Mutating a helical minibinder against plant eIF5A

The binder covered a patch of beta strands, with their adjoining loops and a short stretch of helix, on eukaryotic translation initiation factor 5A (eIF5A) from flowering plants (Mesangiospermae). On this surface, exposed hydrophobic side chains lay among acidic and small polar ones.

Target sequence: MSDEEHHFESKADAGASKTYPQQAGTIRKNGYIVIKGRPCKVVEVSTSKTGKHGHAKCHFVGIDIFTAKKLEDIVPSSHNCDVPHVNRTDYQLIDISEDGFVSLLTENGNTKDDLRLPTDDSLLAQIKDGFAEGKDLVVSVMSAMGEEQICSLKDIGPK

Starting binder, 65 residues: LSNLSNRELIRLYRFLKRQLRRARRAMAENGDHEDAGDEIAILRRLMRTVLRKIAEHRIAYLRSQ

Backbone model:
């Protein structure tokens, strides 16, 4: 059950919008949607009409952008869905700590130290091997709805 | 510092970070060694300088694309 939507000033989370409303019928494949409280990338959209009255329903199939789990939802085409603000930020990898945390270089010359290496075995191996070889590595960090994760790697080479 | 490659700067940063961790651990265990506080300050200043140089290299790379 959702709250009454009467947000009080004591919650900073509620003051910074994590999502925005968008009509279900306008959400397309490769877009984003919140399903069961999770930020999902839409991989499939189908529309059906019930009866002759023209009211359509959208069936969304999404992949949770952090857990990779498949989630589905069906909403009337005219209803609003929540769409997450999804951001990607590139950082240069400057350190991998023994405890599995990374140090990433920010644009203002500081380090971001609060992320772990990814759990995907292929990406993890690429990062570790590339870094050990002395490659200049850039990682992409995806953020949405208060979560962040390293999601991809780019080798920019010595230059 | 101005002659170091990005790779060399990253190696230096990691070295300085290890030295900083060691110095902080020593201070936490003793707490009475004046040289530890000076060493920590010097290491932090050096690390900041190295990070600034790495950031300059990153900016130059982005502008060349």
């Amino acid at each position: 059950m959702s709250d009454e939507e009467h947000h009080f000033e004591s919650k900073a989370d509620a003051g910074a919008s994590k999502t925005y409303p968008q009509q279900a019928g306008t959400i397309r494949k490769n877009g984003y949607i919140v399903i069961k409280g999770r930020p999902c990338k839409v991989v499939e959209v189908s529309t059906s009409k019930t009866g002759k009255h023209g009211h359509a329903k959208c069936h969304f199939v999404g992949i949770d952008i952090f857990t990779a789990k498949k989630l589905e939802d069906i909403v009337p085409s005219s209803h609003n869905c929540d769409v997450p603000h999804v951001n990607r930020t590139d950082y240069q990898l400057i350190d991998i700590s023994e405890d599995g945390f990374v140090s990433l270089l920010t644009e203002n010359g500081n380090t971001k130290d609060d992320l772990r290496l990814p759990t995907d075995d292929s990406l993890l191996a690429q990062i570790k091997d590339g870094f050990a070889e002395g490659k200049d590595l850039v990682v992409s960090v995806m953020s949405a709805m208060g979560e962040e994760q390293i999601c991809s790697l780019k080798d920019i080479g010595p230059k | 510092l101005s002659n170091l490659s990005n790779r060399e700067l990253i190696r230096l940063y990691r070295f300085l970070k290890r030295q900083l961790r060691r110095a902080r651990r020593a201070m936490a265990e003793n707490g009475d060694h004046e040289d530890a506080g000076d060493e920590i300050a010097i290491l932090r200043r050096l690390m900041r300088t190295v990070l600034r140089k790495i950031a300059e290299h990153r900016i130059a790379y982005l502008r060349s694309q």

All structures here were computed, and every change in binding was predicted rather than measured. Mutations were always in the binder, and every residue numbered 90 or higher belongs to the target.

Binder helix 1 initially ran across target I94, D95 and F131, while helix 2 lay against L105, the stretch from G109 to T111, and I156. Each round began from the working design, meaning the best one so far.

Round 1. R7K, K17L and R21M were made together in helix 1. R7 had hydrogen bonded to the target's G134 backbone, K17 had a salt bridge with D95 and a hydrogen bond to S103, and R21 had grazed S97. In the prediction, the variant looked like a far worse binder than the starting design, and it was dropped. It could not be placed reliably on the target. Leucine cannot pair with D95 as lysine did, which is a plausible cause, but the mutations were not separated.

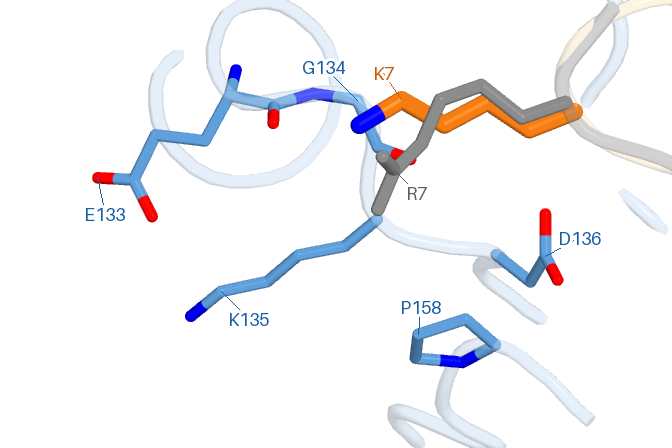
R7K, with the variant laid onto the earlier design's pose near target E133, G134 and D136, showing the old side chain in gray, the new one in orange and target residues in blue. Here and below, any dashes link polar atoms that lie close in one sampled model; some don't hold up in repeat predictions, and the text doesn't count them.

Round 2. L51Y replaced a helix 2 leucine that rested on target T111. Relative to the working design, it made the predicted interaction much weaker and was discarded. No dependable binding mode emerged. The space over T111 may have been too tight for a rigid aromatic ring.

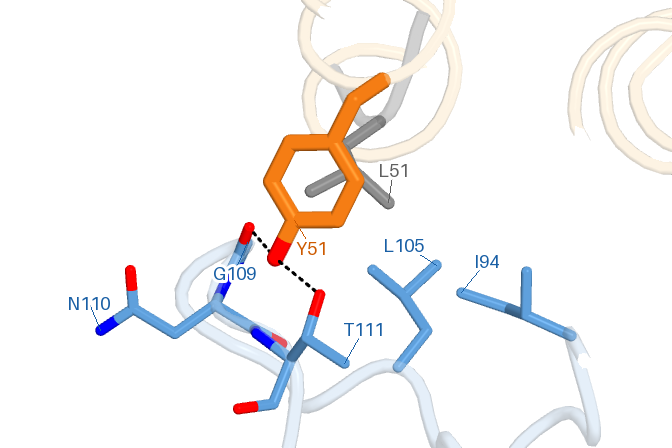
L51Y beside target L105, G109, N110 and T111.

Round 3. N6S shortened a helix 1 residue that hydrogen bonded to target D136. The variant showed essentially unchanged predicted binding, so N6 stayed. Serine only brushed D136, suggesting that the hydrogen bond had contributed little, as is common where water can compete for polar groups.

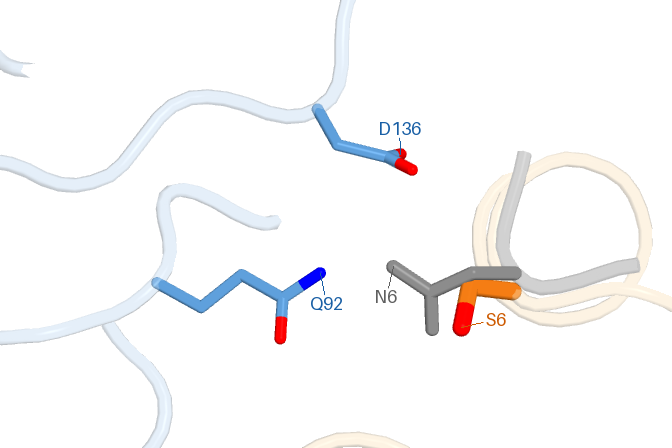
N6S with target Q92 and D136.

Round 4. L51W put tryptophan in place of the leucine against target T111. The modelled variant looked like a much poorer binder than the working design and was rejected. Its position on the target was uncertain. Taken with tyrosine, this suggested that position 51 had little room for large aromatics.

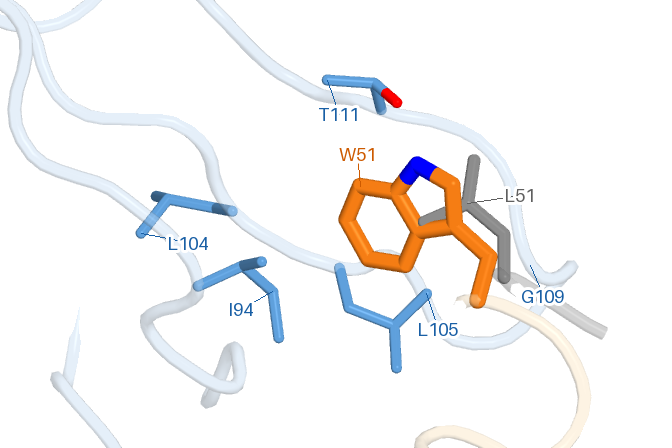
L51W among target I94, L105, G109 and T111.

Round 5. N6H, R7E and R14N changed helix 1, where N6 had bonded to target D136, R7 to G134, and R14 had lain against F131 while forming a salt bridge with D95. Together they made the computed interaction far weaker, and none was kept. No trustworthy complex was obtained. Removing two arginines and adding a glutamate probably suited this acidic surface poorly, though no single mutation could be blamed.

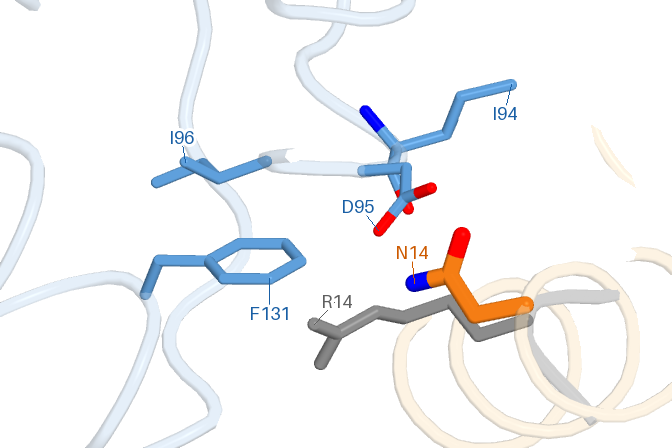
R14N, with the variant overlaid on the earlier design's pose, near target I94, D95 and F131.

Round 6. I10M, L51E and I54F altered hydrophobic residues on both helices: I10 had touched target I94 and F131, L51 had touched T111, and I54 had touched L105. The variant showed poorer predicted binding and was set aside. Its placement was too uncertain to assign contacts. Partly burying a charge at 51 could have been costly, as could the changed shapes at 10 and 54.

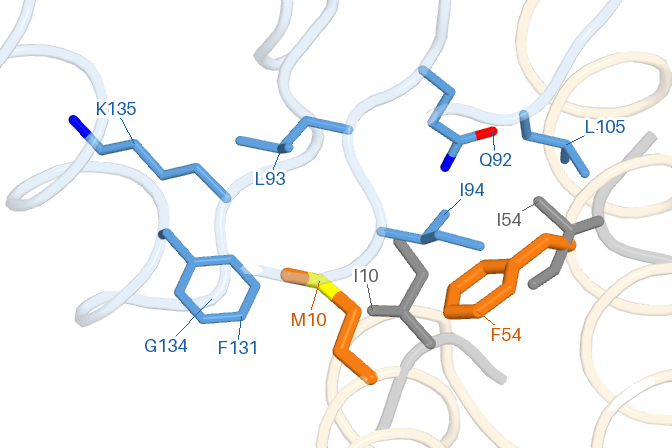
I10M and I54F with target Q92, I94, L105 and F131.

Round 7. I10V and Y13F in helix 1 were combined with R52D in helix 2. I10 had sat against target I94 and F131, Y13 against I94, and R52 had no lasting target contact. This variant looked like a better binder in the prediction and became the working design. V10 and F13 both retained I94, V10 lost F131, and D52 stayed off the target. On helix 2, L51 gained N110, and R58 met L105 as I54 left it. Trimming the side chains over I94 may have let the helices settle differently, but the credit belonged to the set.

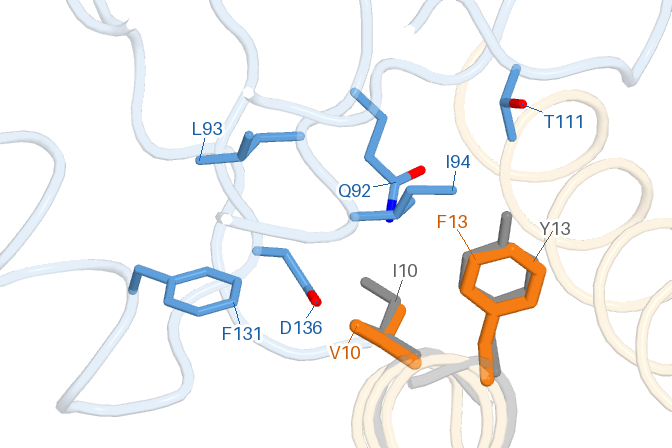
I10V and Y13F around target I94, with T111 and F131 also drawn.

Round 8. R58F replaced a helix 2 arginine that leaned on target L105. Relative to the working design, it made the predicted interaction much stronger and was carried forward. F58 nestled against D90, Y91, Q92, T106, E107 and V138. Elsewhere, V10 regained F131, I54 reached I94 and N6 settled against D136, while hydrogen bonds from R7 to G134, K17 to S97 and R48 to N110 disappeared. The ring probably filled a shallow hollow, where even polar residues offered carbon atoms to rest against.

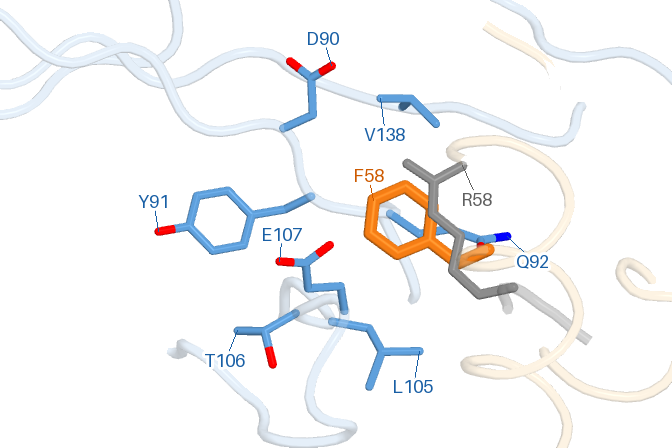
R58F among target D90, Y91, Q92, T106, E107 and V138.

Round 9. R7H exchanged the helix 1 arginine lying against target G134. Computed binding was about the same, and R7 was retained. Histidine kept that contact and hydrogen bonded to the G134 backbone, so a long, positively charged side chain seemed unnecessary there.

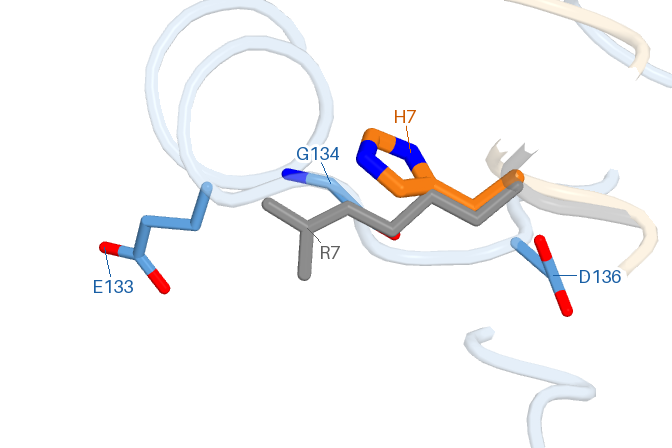
R7H next to target E133, G134 and D136.

Round 10. I54L moved a side-chain branch in helix 2, where isoleucine had contacted target I94 and L105. The variant looked like a better binder when modelled, and it became the working design. L54 only skimmed Q92, I94 and L105, and both F58 and Y61 lost contact with V138, so the contacts did not explain the gain. Leucine's greater preference for helices may have helped.

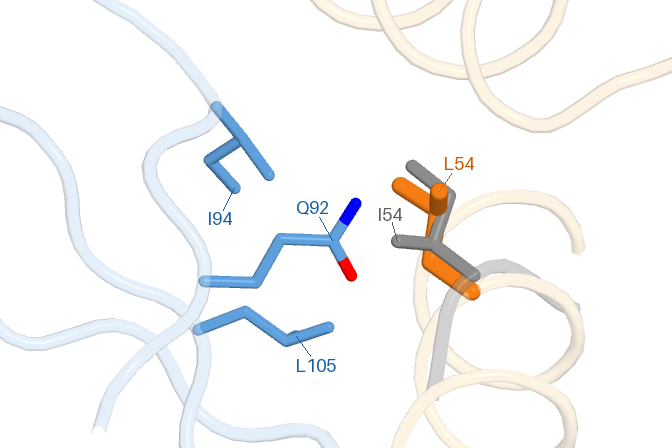
I54L facing target Q92, I94 and L105.

Round 11. I42E put a charge at a helix 2 position with no persistent target contact. It made the predicted interaction neither stronger nor weaker and was not adopted. E42 also stayed clear of the target, although Y61 regained V138. Position 42 probably lay too far from the interface to matter.

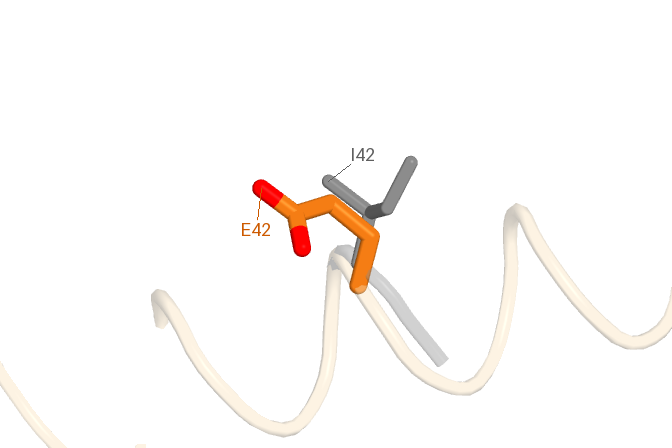
I42E, with no target residue near enough to draw.

Round 12. V10T, L54P and Y61F came together. V10 had touched target I94 and F131, L54 had lightly met Q92, I94 and L105, and Y61 had rested on I156 while hydrogen bonding to K154. The variant showed far poorer predicted binding and was dropped. No reliable bound arrangement was found. Proline likely disrupted helix 2, but a polar threonine on the hydrophobic patch and the missing tyrosine hydroxyl could also have contributed.

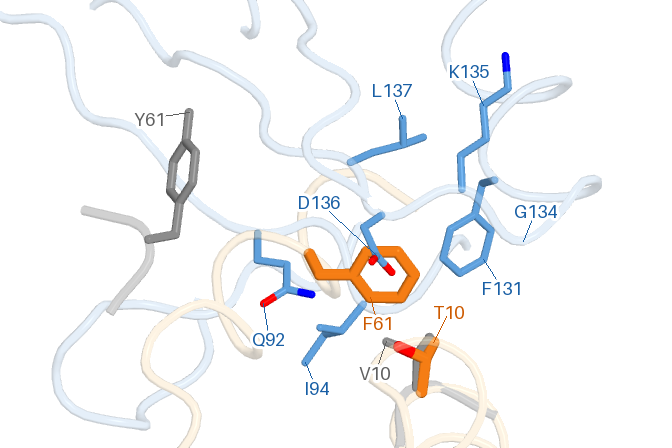
V10T and Y61F, with the variant superimposed on the earlier design's pose, and target Q92, I94, F131 and D136.

Round 13. R7W replaced the arginine that now hydrogen bonded to the target's E133 backbone and touched G134. By prediction, it looked like neither a better nor a worse binder, so the working design stood. W7 lay against F131 and G134, perhaps trading the hydrogen bond for nonpolar contact of similar worth.

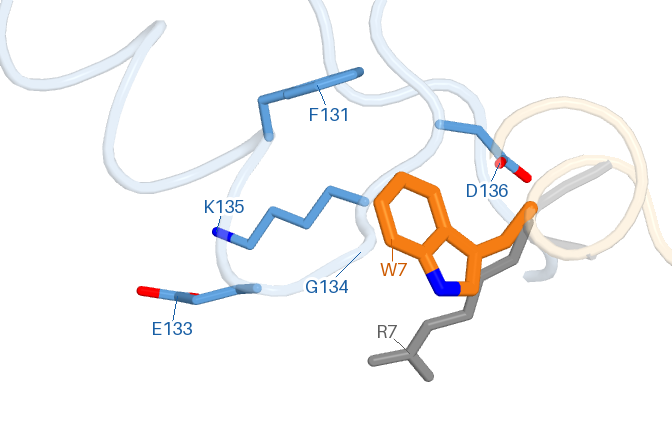
R7W alongside target F131, E133 and G134.

Round 14. R14K, L54F and Y61H spanned both helices. R14 had engaged target D95 and F131, L54 had grazed Q92, I94 and L105, and Y61 had met K154 and I156. The combination made the modelled interaction far weaker and was rejected. The binder had no well-defined position on the target. Lysine kept the charge but lacked arginine's broad, flat end, phenylalanine may have crowded position 54, and histidine may not have reached K154. Their separate effects remained unknown.

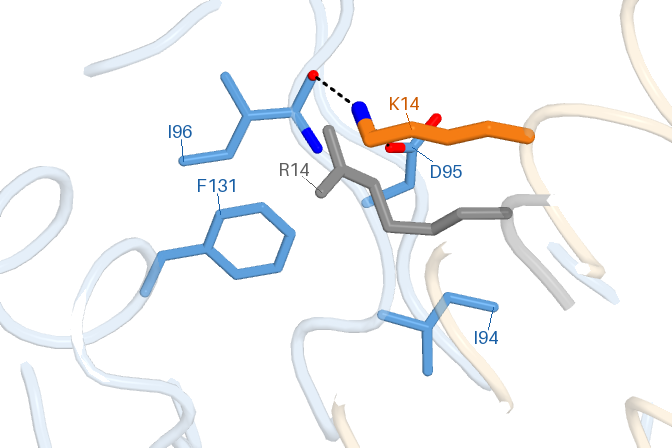
R14K near target I94, D95, I96 and F131.

Round 15. S2E changed the binder's N-terminal loop, where serine made no sustained contact with the target. The variant showed unchanged predicted binding and was not kept. Glutamate found no partner either, presumably remaining in solvent.

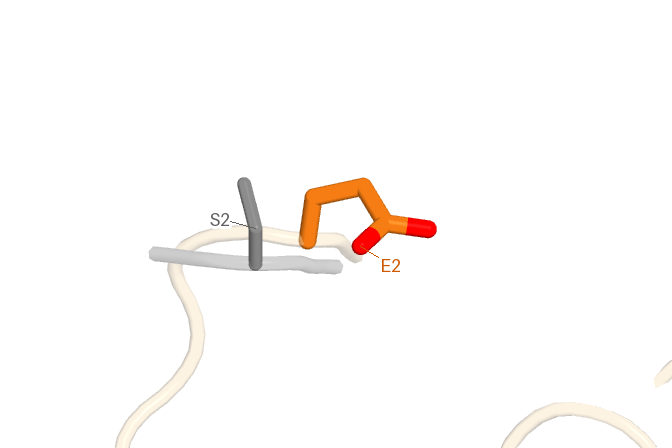
S2E, with no target residue within drawing distance.

Round 16. S5T, R7W and I59R were combined. Loop residue S5 had been free of the target, R7 had contacted E133 and G134, and I59 in helix 2 had leaned on E107. The variant looked about as good a predicted binder as the working design, which stayed. T5 remained free, W7 touched G134, Y61 reached V138, and R59 kept the E107 contact while adding a hydrogen bond to its backbone. These peripheral changes were probably minor or offset one another.

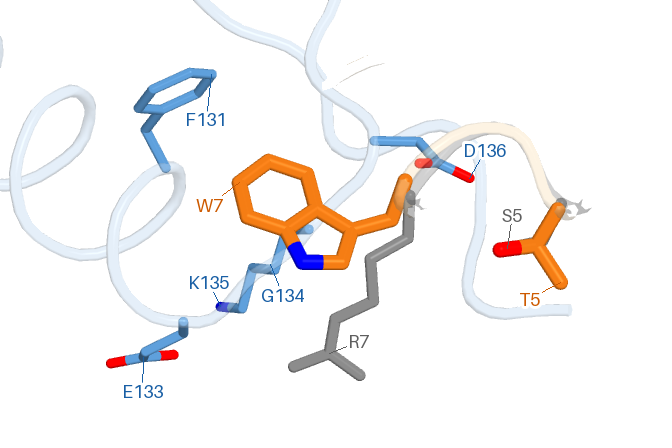
R7W and S5T with target F131, E133, G134 and D136.

Round 17. R7W and I59R were next joined by E39A in helix 2. R7 had met target E133 and G134, I59 had met E107, and E39 had no stable partner on the target. The set left the computed interaction neither stronger nor weaker and was not carried forward. W7 touched F131 and G134, R59 again bonded to the E107 backbone, and A39 stayed away. N6 gained a hydrogen bond to Q92, and Y61 reached V138. Extra contacts around the rim apparently added little.

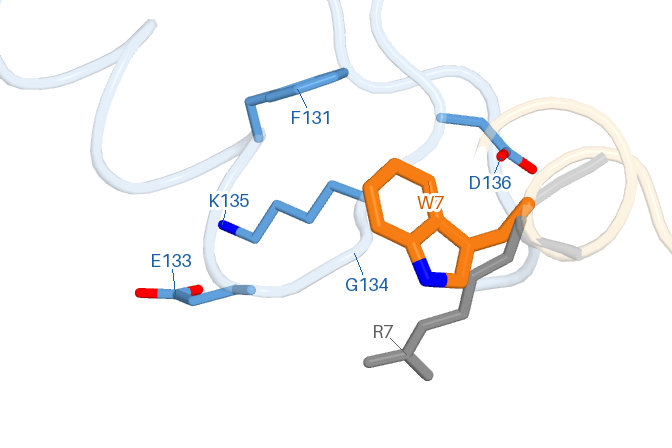
R7W beside target F131, G134 and K135.

Round 18. F13M replaced the helix 1 ring that covered target I94. The variant showed poorer predicted binding, so F13 stayed. Methionine made only glancing contact with I94, and K17 lost its hydrogen bond to S103. A flexible chain probably covered this hydrophobic spot less well than a flat ring.

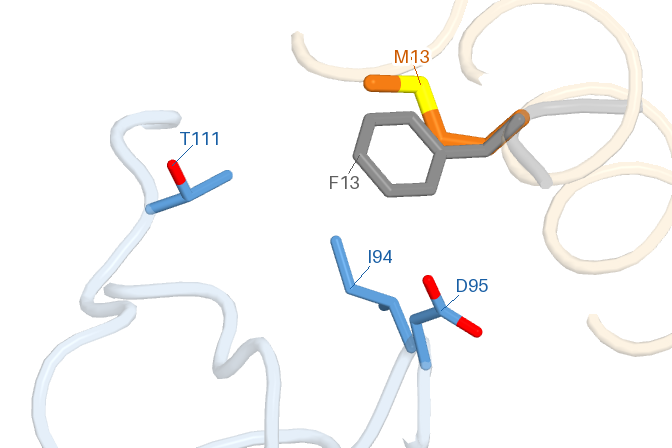
F13M with target I94, D95 and T111.

The best design overall came from round 10. It carried I10V, Y13F, R52D, I54L and R58F, had a confidently modelled interface, and was predicted to bind far better than the start.

Final binder: LSNLSNRELVRLFRFLKRQLRRARRAMAENGDHEDAGDEIAILRRLMRTVLDKLAEHFIAYLRSQ

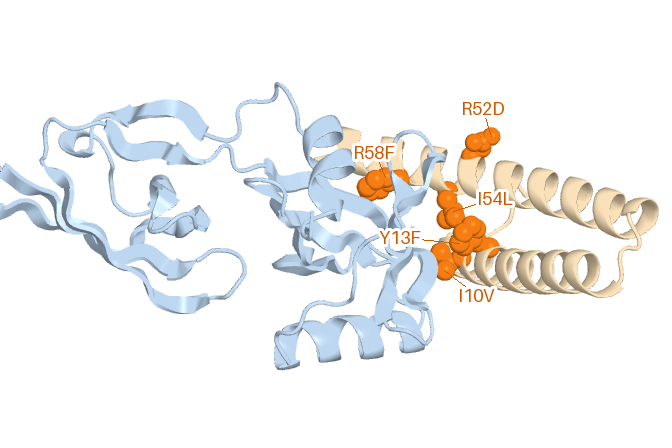
The whole final complex, with the target in pale blue, the binder in pale orange and the side chains that differ from the start as orange spheres.

For this target, the predictions favored nonpolar contact from both helices. The clearest gain came from phenylalanine at binder position 58, set between target D90 to Q92 and T106 to E107. They also favored an aromatic ring at 13 over I94, leucine at 54, and leucine at 51 against T111. A branched aliphatic residue at 10 covered I94 and F131, although valine was never tested alone. Around this core, the favored design kept R14 and K17 paired with target D95, and Y61 against K154 and I156. Those residues were changed only in combinations, so their individual importance was inferred.

Position 7 accepted histidine or tryptophan, and the changes tried at 2, 5, 39, 42 and 59, like serine at 6, brought no predicted gain. The predictions argued against large aromatics at 51 and methionine at 13 and, less directly, against charge at 51, proline or phenylalanine at 54, and removing the positive charges facing D95.